Substitutions in a nanobody directed at a MoaD/ThiS family protein

A loop phenylalanine, surrounded by nanobody side chains, is the most distinctive residue of the site on this target, a MoaD/ThiS family protein from unclassified Elusimicrobiota. All structures, and all judgments of whether binding rises, falls or holds, are computed rather than measured.

Target sequence: MAVFASGIMKGMKIKVKVMGTLIRPFGADEFDYDCPPAATVRQLLGALKYEPRHIPHIMACVNGELRHQDHALKAGDSVVLSVTVGGG

Starting nanobody: QVQLVESGGGLVQAGGSLRLSCAASGSTDGLDVMGWYRQAPGKQRDFLAVIDIDGYTAYADSVKGRFTISRDNAKNTAYLQMNSLKVEDTAVYYCAAFYPDNIEEWYWGQGTQVTVSS

Computed backbone of the complex, before any changes:
């Protein structure tokens, strides 16, 4: 097996897609993002440079399931971001 | 005020490699995200890659695996290593940068031409 795996860690690769009217970080609808391991959704949103006042209004679906912003991401996750739609 | 100067463009054969550099000068304290974009004639400016001051990166799917962004924070310089170049990569390549609290207000370089011949 991989003799070197212990003690060496790589960053976490995820796919990010931005939908609706949410501002596109970096000017792109979809991108592959390298971030540190164990980043939460909230930490991802900060790393993408969304303003703190906007972050509470952003929803995240991780692998097709709506998650709270404290949800920890894992390598290989697909994250879809959109603006929270107000209930009517 | 931030000034961005690109270098490293030129003519290269398909399958070849180029390394672009973007040096930032001026009021660079706190400058966070640096990135690369490109524009071919008659097309919109396309996102390629970004890297922030902490080293986190994002890539467009079209260049993932072929292009690598890096930066030297001491020099306020970002680099784009472009491998396995294709004729379709021919464009003007622009460096961009912004501060963390100003995601919609960008500084841009003047661009450097990359031409890939078959």
């Amino acid at each position: 097996m991989a003799v070197f795996a212990s003690g060496i860690m790589k960053g976490m690769k995820i796919k990010v897609k931005v939908m609706g009217t949410l501002i596109r970080p970096f000017g792109a609808d979809e991108f592959d993002y390298d971030c540190p391991p164990a980043a939460t959704v909230r930490q991802l949103l900060g790393a993408l440079k969304y303003e703190p006042r906007h972050i509470p209004h952003i929803m995240a679906c991780v692998n097709g399931e709506l998650r709270h912003q404290d949800h920890a991401l894992k390598a290989g996750d697909s994250v879809v971001l959109s603006v929270t739609v107000g209930g009517g | 005020q931030v000034q961005l100067v690109e270098s490293g463009g030129g003519l290269v054969q398909a399958g070849g490699s180029l390394r672009l550099s973007c040096a930032a000068s001026g009021s660079t304290d706190g400058l966070d995200v640096m990135g690369w974009y490109r524009q071919a004639p008659g097309k919109q400016r396309d996102f390629l890659a970004v890297i922030d001051i902490d080293g986190y990166t994002a890539y467009a799917d079209s260049v993932k695996g072929r292009f690598t962004i890096s930066r030297d924070n001491a020099k306020n310089t970002a680099y784009l290593q472009m491998n396995s170049l294709k004729v379709e990569d021919t464009a003007v390549y622009y460096c961009a940068a912004f501060y963390p609290d100003n995601i919609e207000e960008w500084y841009w370089g003047q661009g450097t031409q990359v031409t890939v011949s078959s």

Numbering is sequential along each chain, not by an antibody scheme, and residues belong to the nanobody unless marked as the target's. The phenylalanine is target Phe26. Beside it, CDR2 pairs with the backbone of target Asp32 and Asp34.

Round 1 puts histidine in place of Tyr56, a CDR2 residue lying against target Tyr33, Cys35 and Pro36, and serine in place of Asn102, which has no steady contact from CDR3. The predicted effect is strongly negative. No reliable binding arrangement emerges. The smaller ring may cover the target less well, but the two substitutions cannot be separated.

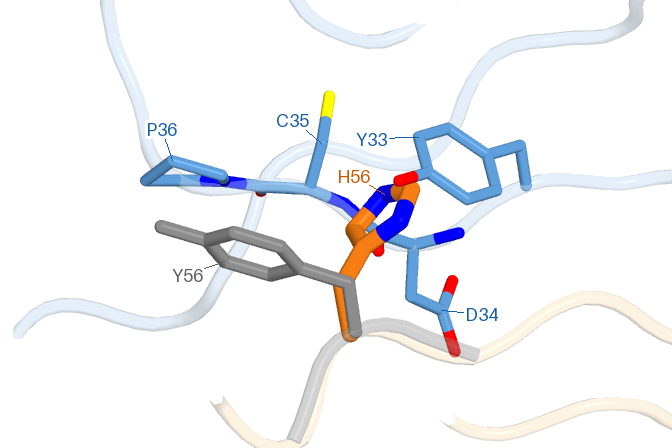
Histidine in place of Tyr56 near target Tyr33, Cys35 and Pro36, with the old side chain gray, the new one orange and target residues blue. Here and below, any dashes link polar atoms that lie close in one sampled model; the text goes by what most predictions agree on, which may be fewer bonds.

Round 2 has leucine in place of Val50, which touches target Phe26, and phenylalanine in place of Tyr59, whose backbone hydrogen-bonds to that of target Asp32. This CDR2 pair is far inferior by the score, and its placement is uncertain. Removing a hydroxyl need not disturb a backbone bond, so crowding by leucine is a plausible, though unisolated, cause.

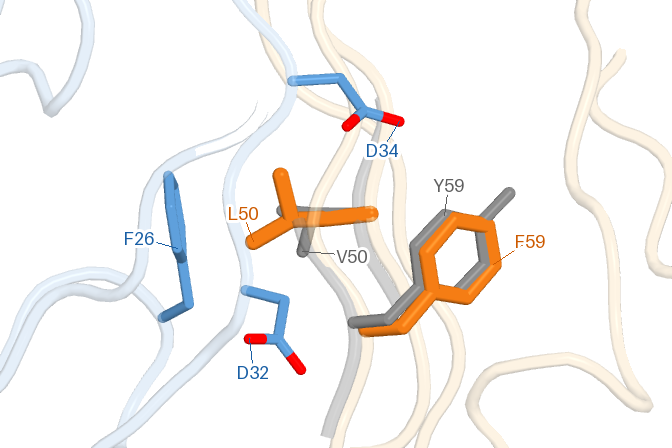
Leucine in place of Val50 and phenylalanine in place of Tyr59, with target Phe26, Asp32 and Asp34.

Round 3 combines tyrosine in place of Asp32, a CDR1 salt-bridge partner of target Lys49, with tryptophan in place of Tyr56, beside target Pro36. The modelled interface deteriorates sharply, leaving no dependable pose. Lost charge, added bulk or both could be responsible.

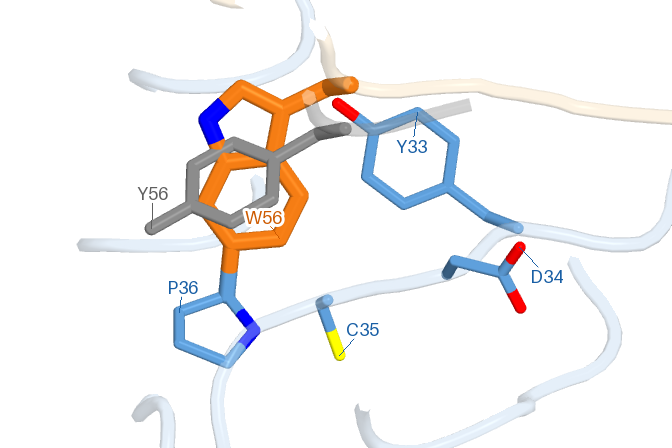
Tryptophan in place of Tyr56, with target Tyr33, Asp34, Cys35 and Pro36.

Round 4 tests leucine alone in place of Asp32, the partner of target Lys49. It is expected to hurt greatly, and the nanobody cannot be positioned with confidence. Leucine resembles aspartate in shape but lacks its charge, suggesting that a hydrophobic group suits this spot poorly.

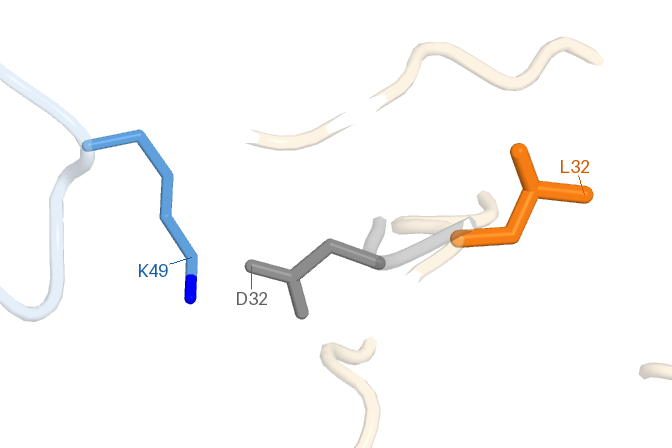
Leucine in place of Asp32, with target Lys49.

In round 5, arginine stands in place of Tyr56, the ring against target Tyr33, Cys35 and Pro36. The modelled interface improves, making this the best design so far. Arginine still rests on target Tyr33 and Pro36 but leaves Cys35. Its long chain may preserve packing while its charge complements nearby target Asp34, although no salt bridge appears here.

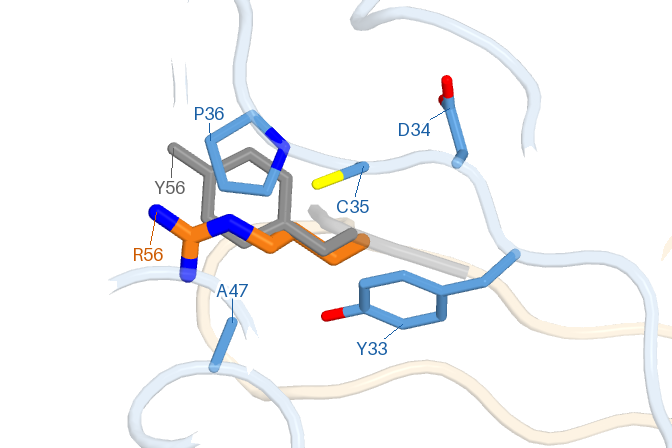
Arginine in place of Tyr56, with target Tyr33, Asp34, Cys35 and Pro36.

Round 6 introduces phenylalanine in place of Ile103, a CDR3 residue now touching target Ile23. The variant is inferior by the score, so isoleucine stays. The ring touches the same target residue, and the contacts do not explain the decline.

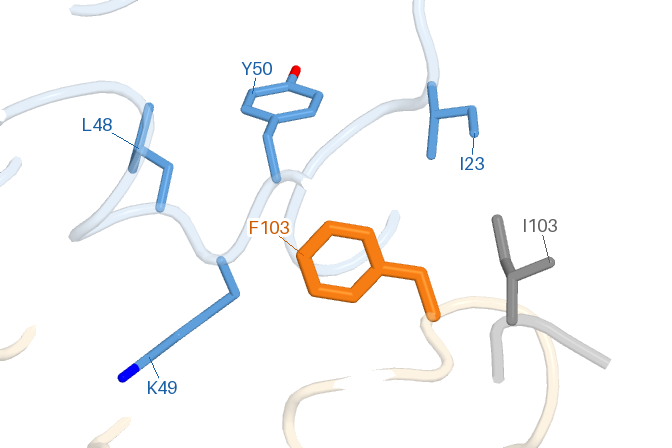
Phenylalanine in place of Ile103, with target Ile23, Lys49 and Tyr50.

Round 7 sets glutamate in place of Arg56, which lies on target Tyr33 and Pro36. A large negative effect is predicted, with no trustworthy pose. Since neutral tyrosine and positive arginine are both accommodated, repulsion from target Asp34 is a reasonable inference.

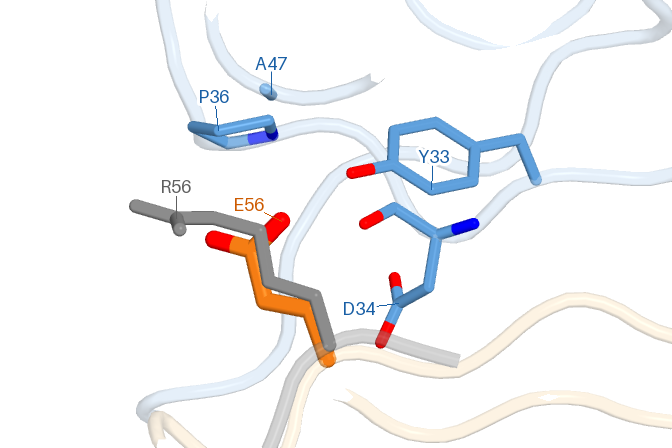
Glutamate in place of Arg56, with target Tyr33, Asp34 and Pro36.

Round 8 tries tryptophan in place of Val50, next to target Phe26. The modelled interface deteriorates severely. The complex has no well-defined arrangement, probably because the double ring needs space that the target's phenylalanine occupies.

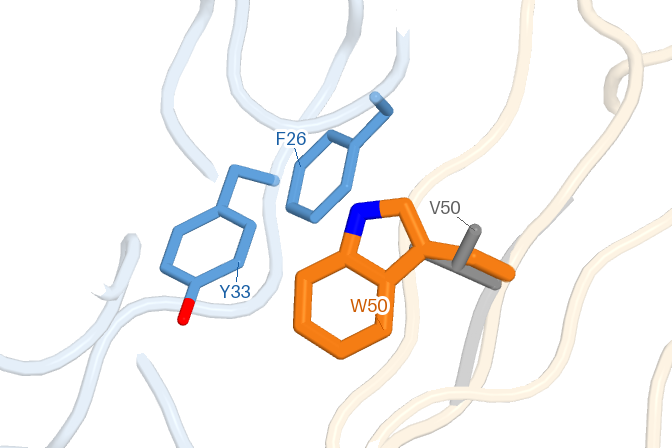
Tryptophan in place of Val50, with target Phe26 and Tyr33.

Round 9 uses leucine in place of Val50, at the same contact with target Phe26, this time unaccompanied. It too is expected to hurt badly, and the pose is unresolved. Even one extra carbon, with different branching, appears to be too much, which could account for round 2.

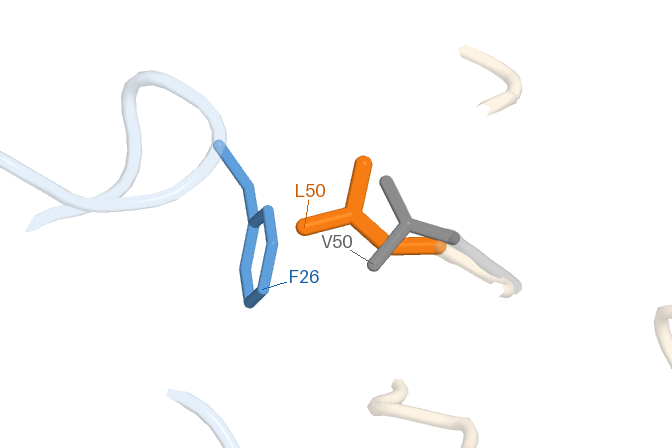
Leucine in place of Val50, with target Phe26.

Round 10 alters CDR3, with arginine in place of Phe98, which lies against target Phe26, and threonine in place of Asp101, which has no lasting contact. The predicted effect is positive, and both are carried forward. Arg98 hydrogen-bonds to the backbone of target Pro25, while Thr101 finds no steady partner. Phe47 gains contact with target Phe31, and Glu104 with target Ile23. Val33 leaves target Phe26, Asp52 no longer rests on target Lys49, and Asp32 loses its salt bridge to that lysine, so the bridge is evidently dispensable in this design. The new hydrogen bond may drive the gain, but neither substitution is tested alone in this round.

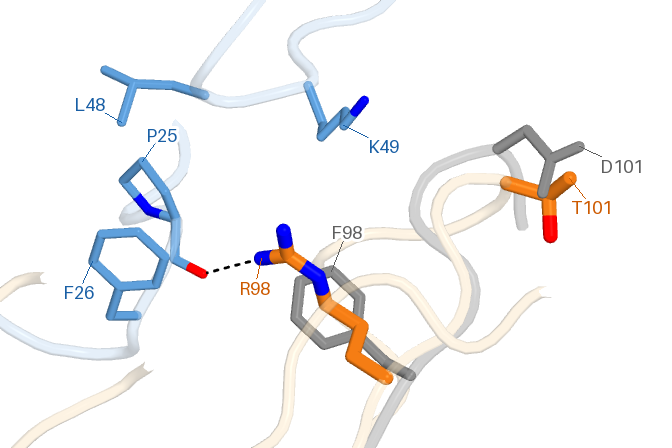
Arginine in place of Phe98 and threonine in place of Asp101, with target Pro25, Phe26 and Lys49.

Round 11 puts tyrosine in place of Ala58, a CDR2 residue nestled against target Phe26, Phe31 and Tyr33. By the score it is far inferior to the best design so far, and no credible pose results. These target rings probably leave room for little more than a methyl group.

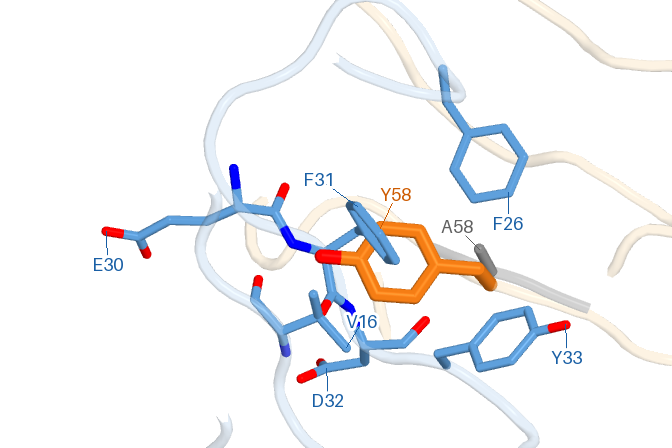
Tyrosine in place of Ala58, with target Phe26, Phe31 and Tyr33.

Round 12 has tryptophan in place of Ala58, amid the same target rings. The predicted effect is again strongly negative. Placement is unreliable, consistent with a bulky side chain forcing the neighboring paired backbones apart.

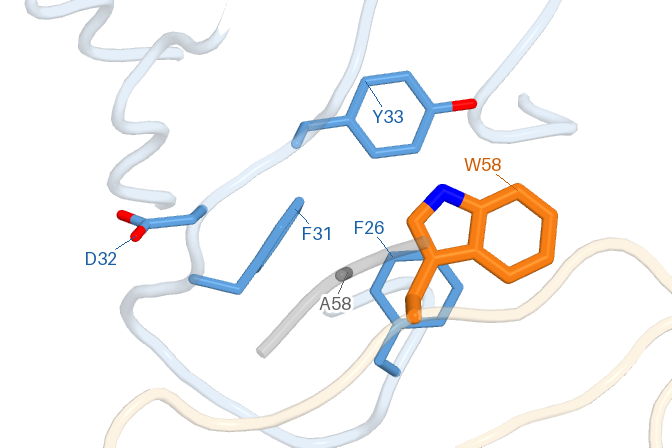
Tryptophan in place of Ala58, with target Phe26, Phe31, Asp32 and Tyr33.

Round 13 pairs leucine in place of Ala58, in that aromatic cluster, with isoleucine in place of Pro100, a CDR3 residue without steady target contact. The modelled interface deteriorates markedly and has no settled geometry. Crowding at position 58 would fit the preceding rounds, but losing proline could also loosen CDR3.

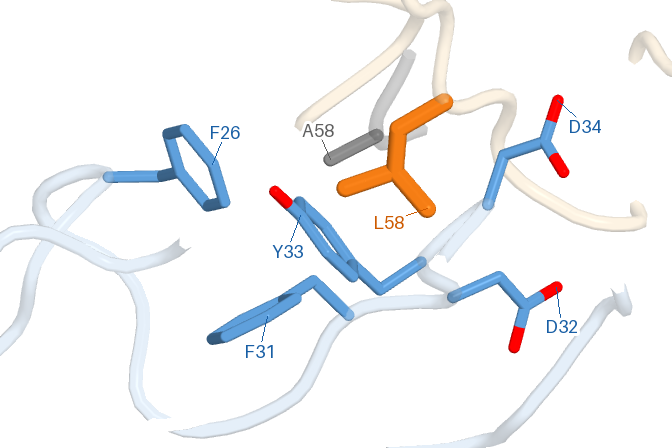
Leucine in place of Ala58, with target Phe26, Phe31 and Tyr33.

Round 14 introduces phenylalanine in place of Val50, the neighbor of target Phe26. This is expected to hurt substantially, and no convincing complex forms in the model. Two phenyl rings can pack well together, but apparently the space here is too small.

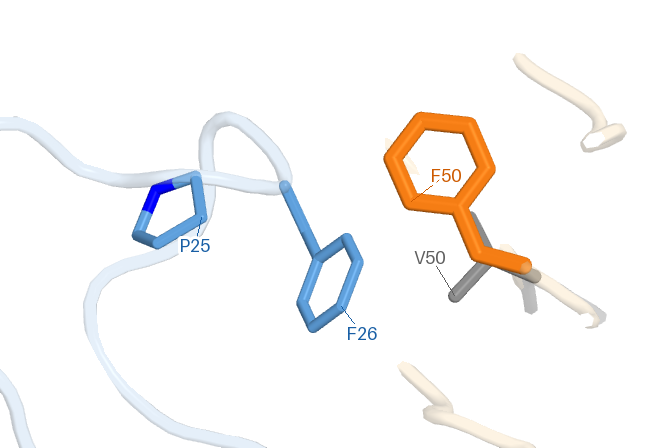
Phenylalanine in place of Val50, with target Pro25 and Phe26.

Round 15 introduces alanine in place of Val50, again beside target Phe26. The variant is superior by the score and becomes the best design so far. Alanine keeps that contact, although Phe47 loses touch with target Phe31, and Ala58 with target Tyr33. Given the results for larger residues, the likely benefit is more room for the target's ring.

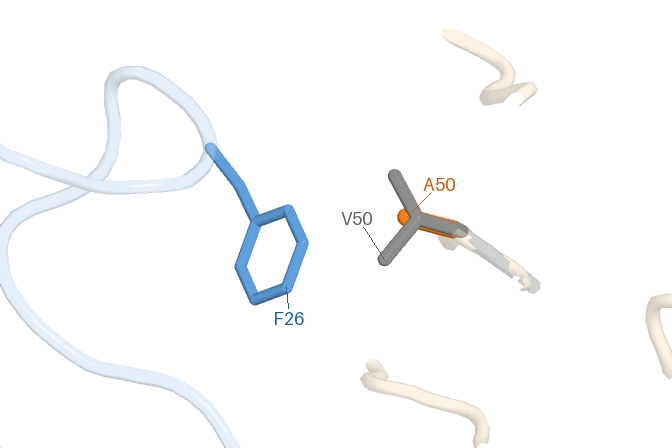
Alanine in place of Val50, with target Phe26.

Round 16 combines glycine in place of Thr57, which pairs backbone to backbone with target Asp34, and threonine in place of Arg98, which bonds to the backbone of target Pro25. The predicted effect is large and negative. Gly57 retains its backbone bond, but Thr98 makes no steady contact, and Ile103 loses contact with target Tyr50. Threonine's short reach and glycine's flexibility may both contribute.

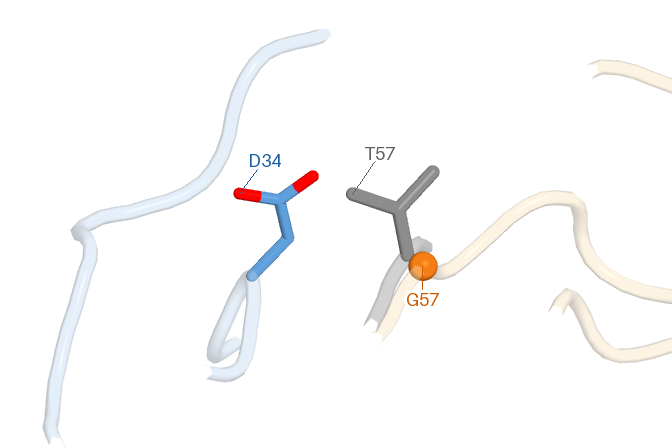
Glycine in place of Thr57, with target Asp34.

Round 17 tests glutamine in place of Arg98, the hydrogen-bond donor to target Pro25. The modelled interface deteriorates, so arginine is retained. Gln98 has no stable partner, and salt bridges gained from Asp52 to target Lys49 and from Arg56 to target Asp34 do not compensate. Arginine's length and charge probably help it engage the backbone carbonyl.

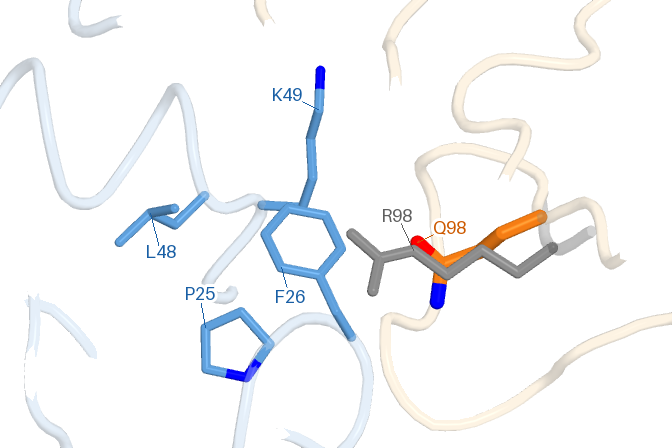
Glutamine in place of Arg98, with target Pro25, Phe26 and Lys49.

The best design overall comes from round 15 and carries Ala50, Arg56, Arg98 and Thr101. It is far superior to the start by the score, and its interface is predicted with confidence.

Final nanobody: QVQLVESGGGLVQAGGSLRLSCAASGSTDGLDVMGWYRQAPGKQRDFLAAIDIDGRTAYADSVKGRFTISRDNAKNTAYLQMNSLKVEDTAVYYCAARYPTNIEEWYWGQGTQVTVSS

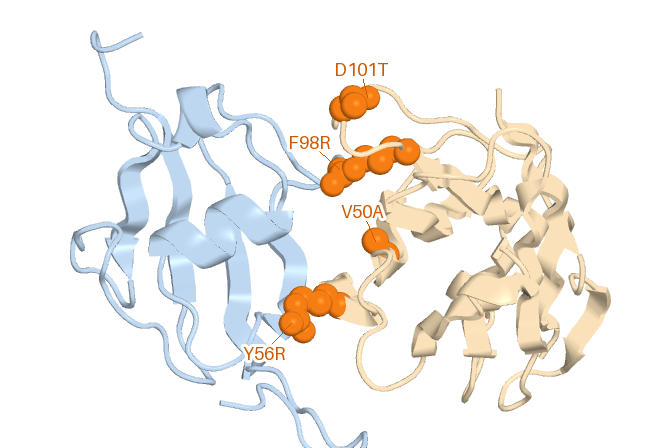
The final complex, with the target pale blue, the nanobody pale orange and the side chains that differ from the start as orange spheres.

The predictions favor a binder that encloses target Phe26 without crowding it. Val33, Phe47 and Trp106 supply hydrophobic walls, Tyr37 hydrogen-bonds to its backbone, and positions 50 and 58 do best as alanine. Thr57 and Tyr59 pair with the backbone of target Asp34 and Asp32, while framework Asp61 and Lys64 form salt bridges with target Lys15 and Asp32, respectively. Arginine is preferred at 56, against target Pro36, and at 98, reaching the backbone of target Pro25. Isoleucine suits position 103, among target Ile23, Lys49 and Tyr50. The models argue against larger side chains at 50 and 58, negative charge at 56, shorter polar residues at 98, leucine at 32 and phenylalanine at 103.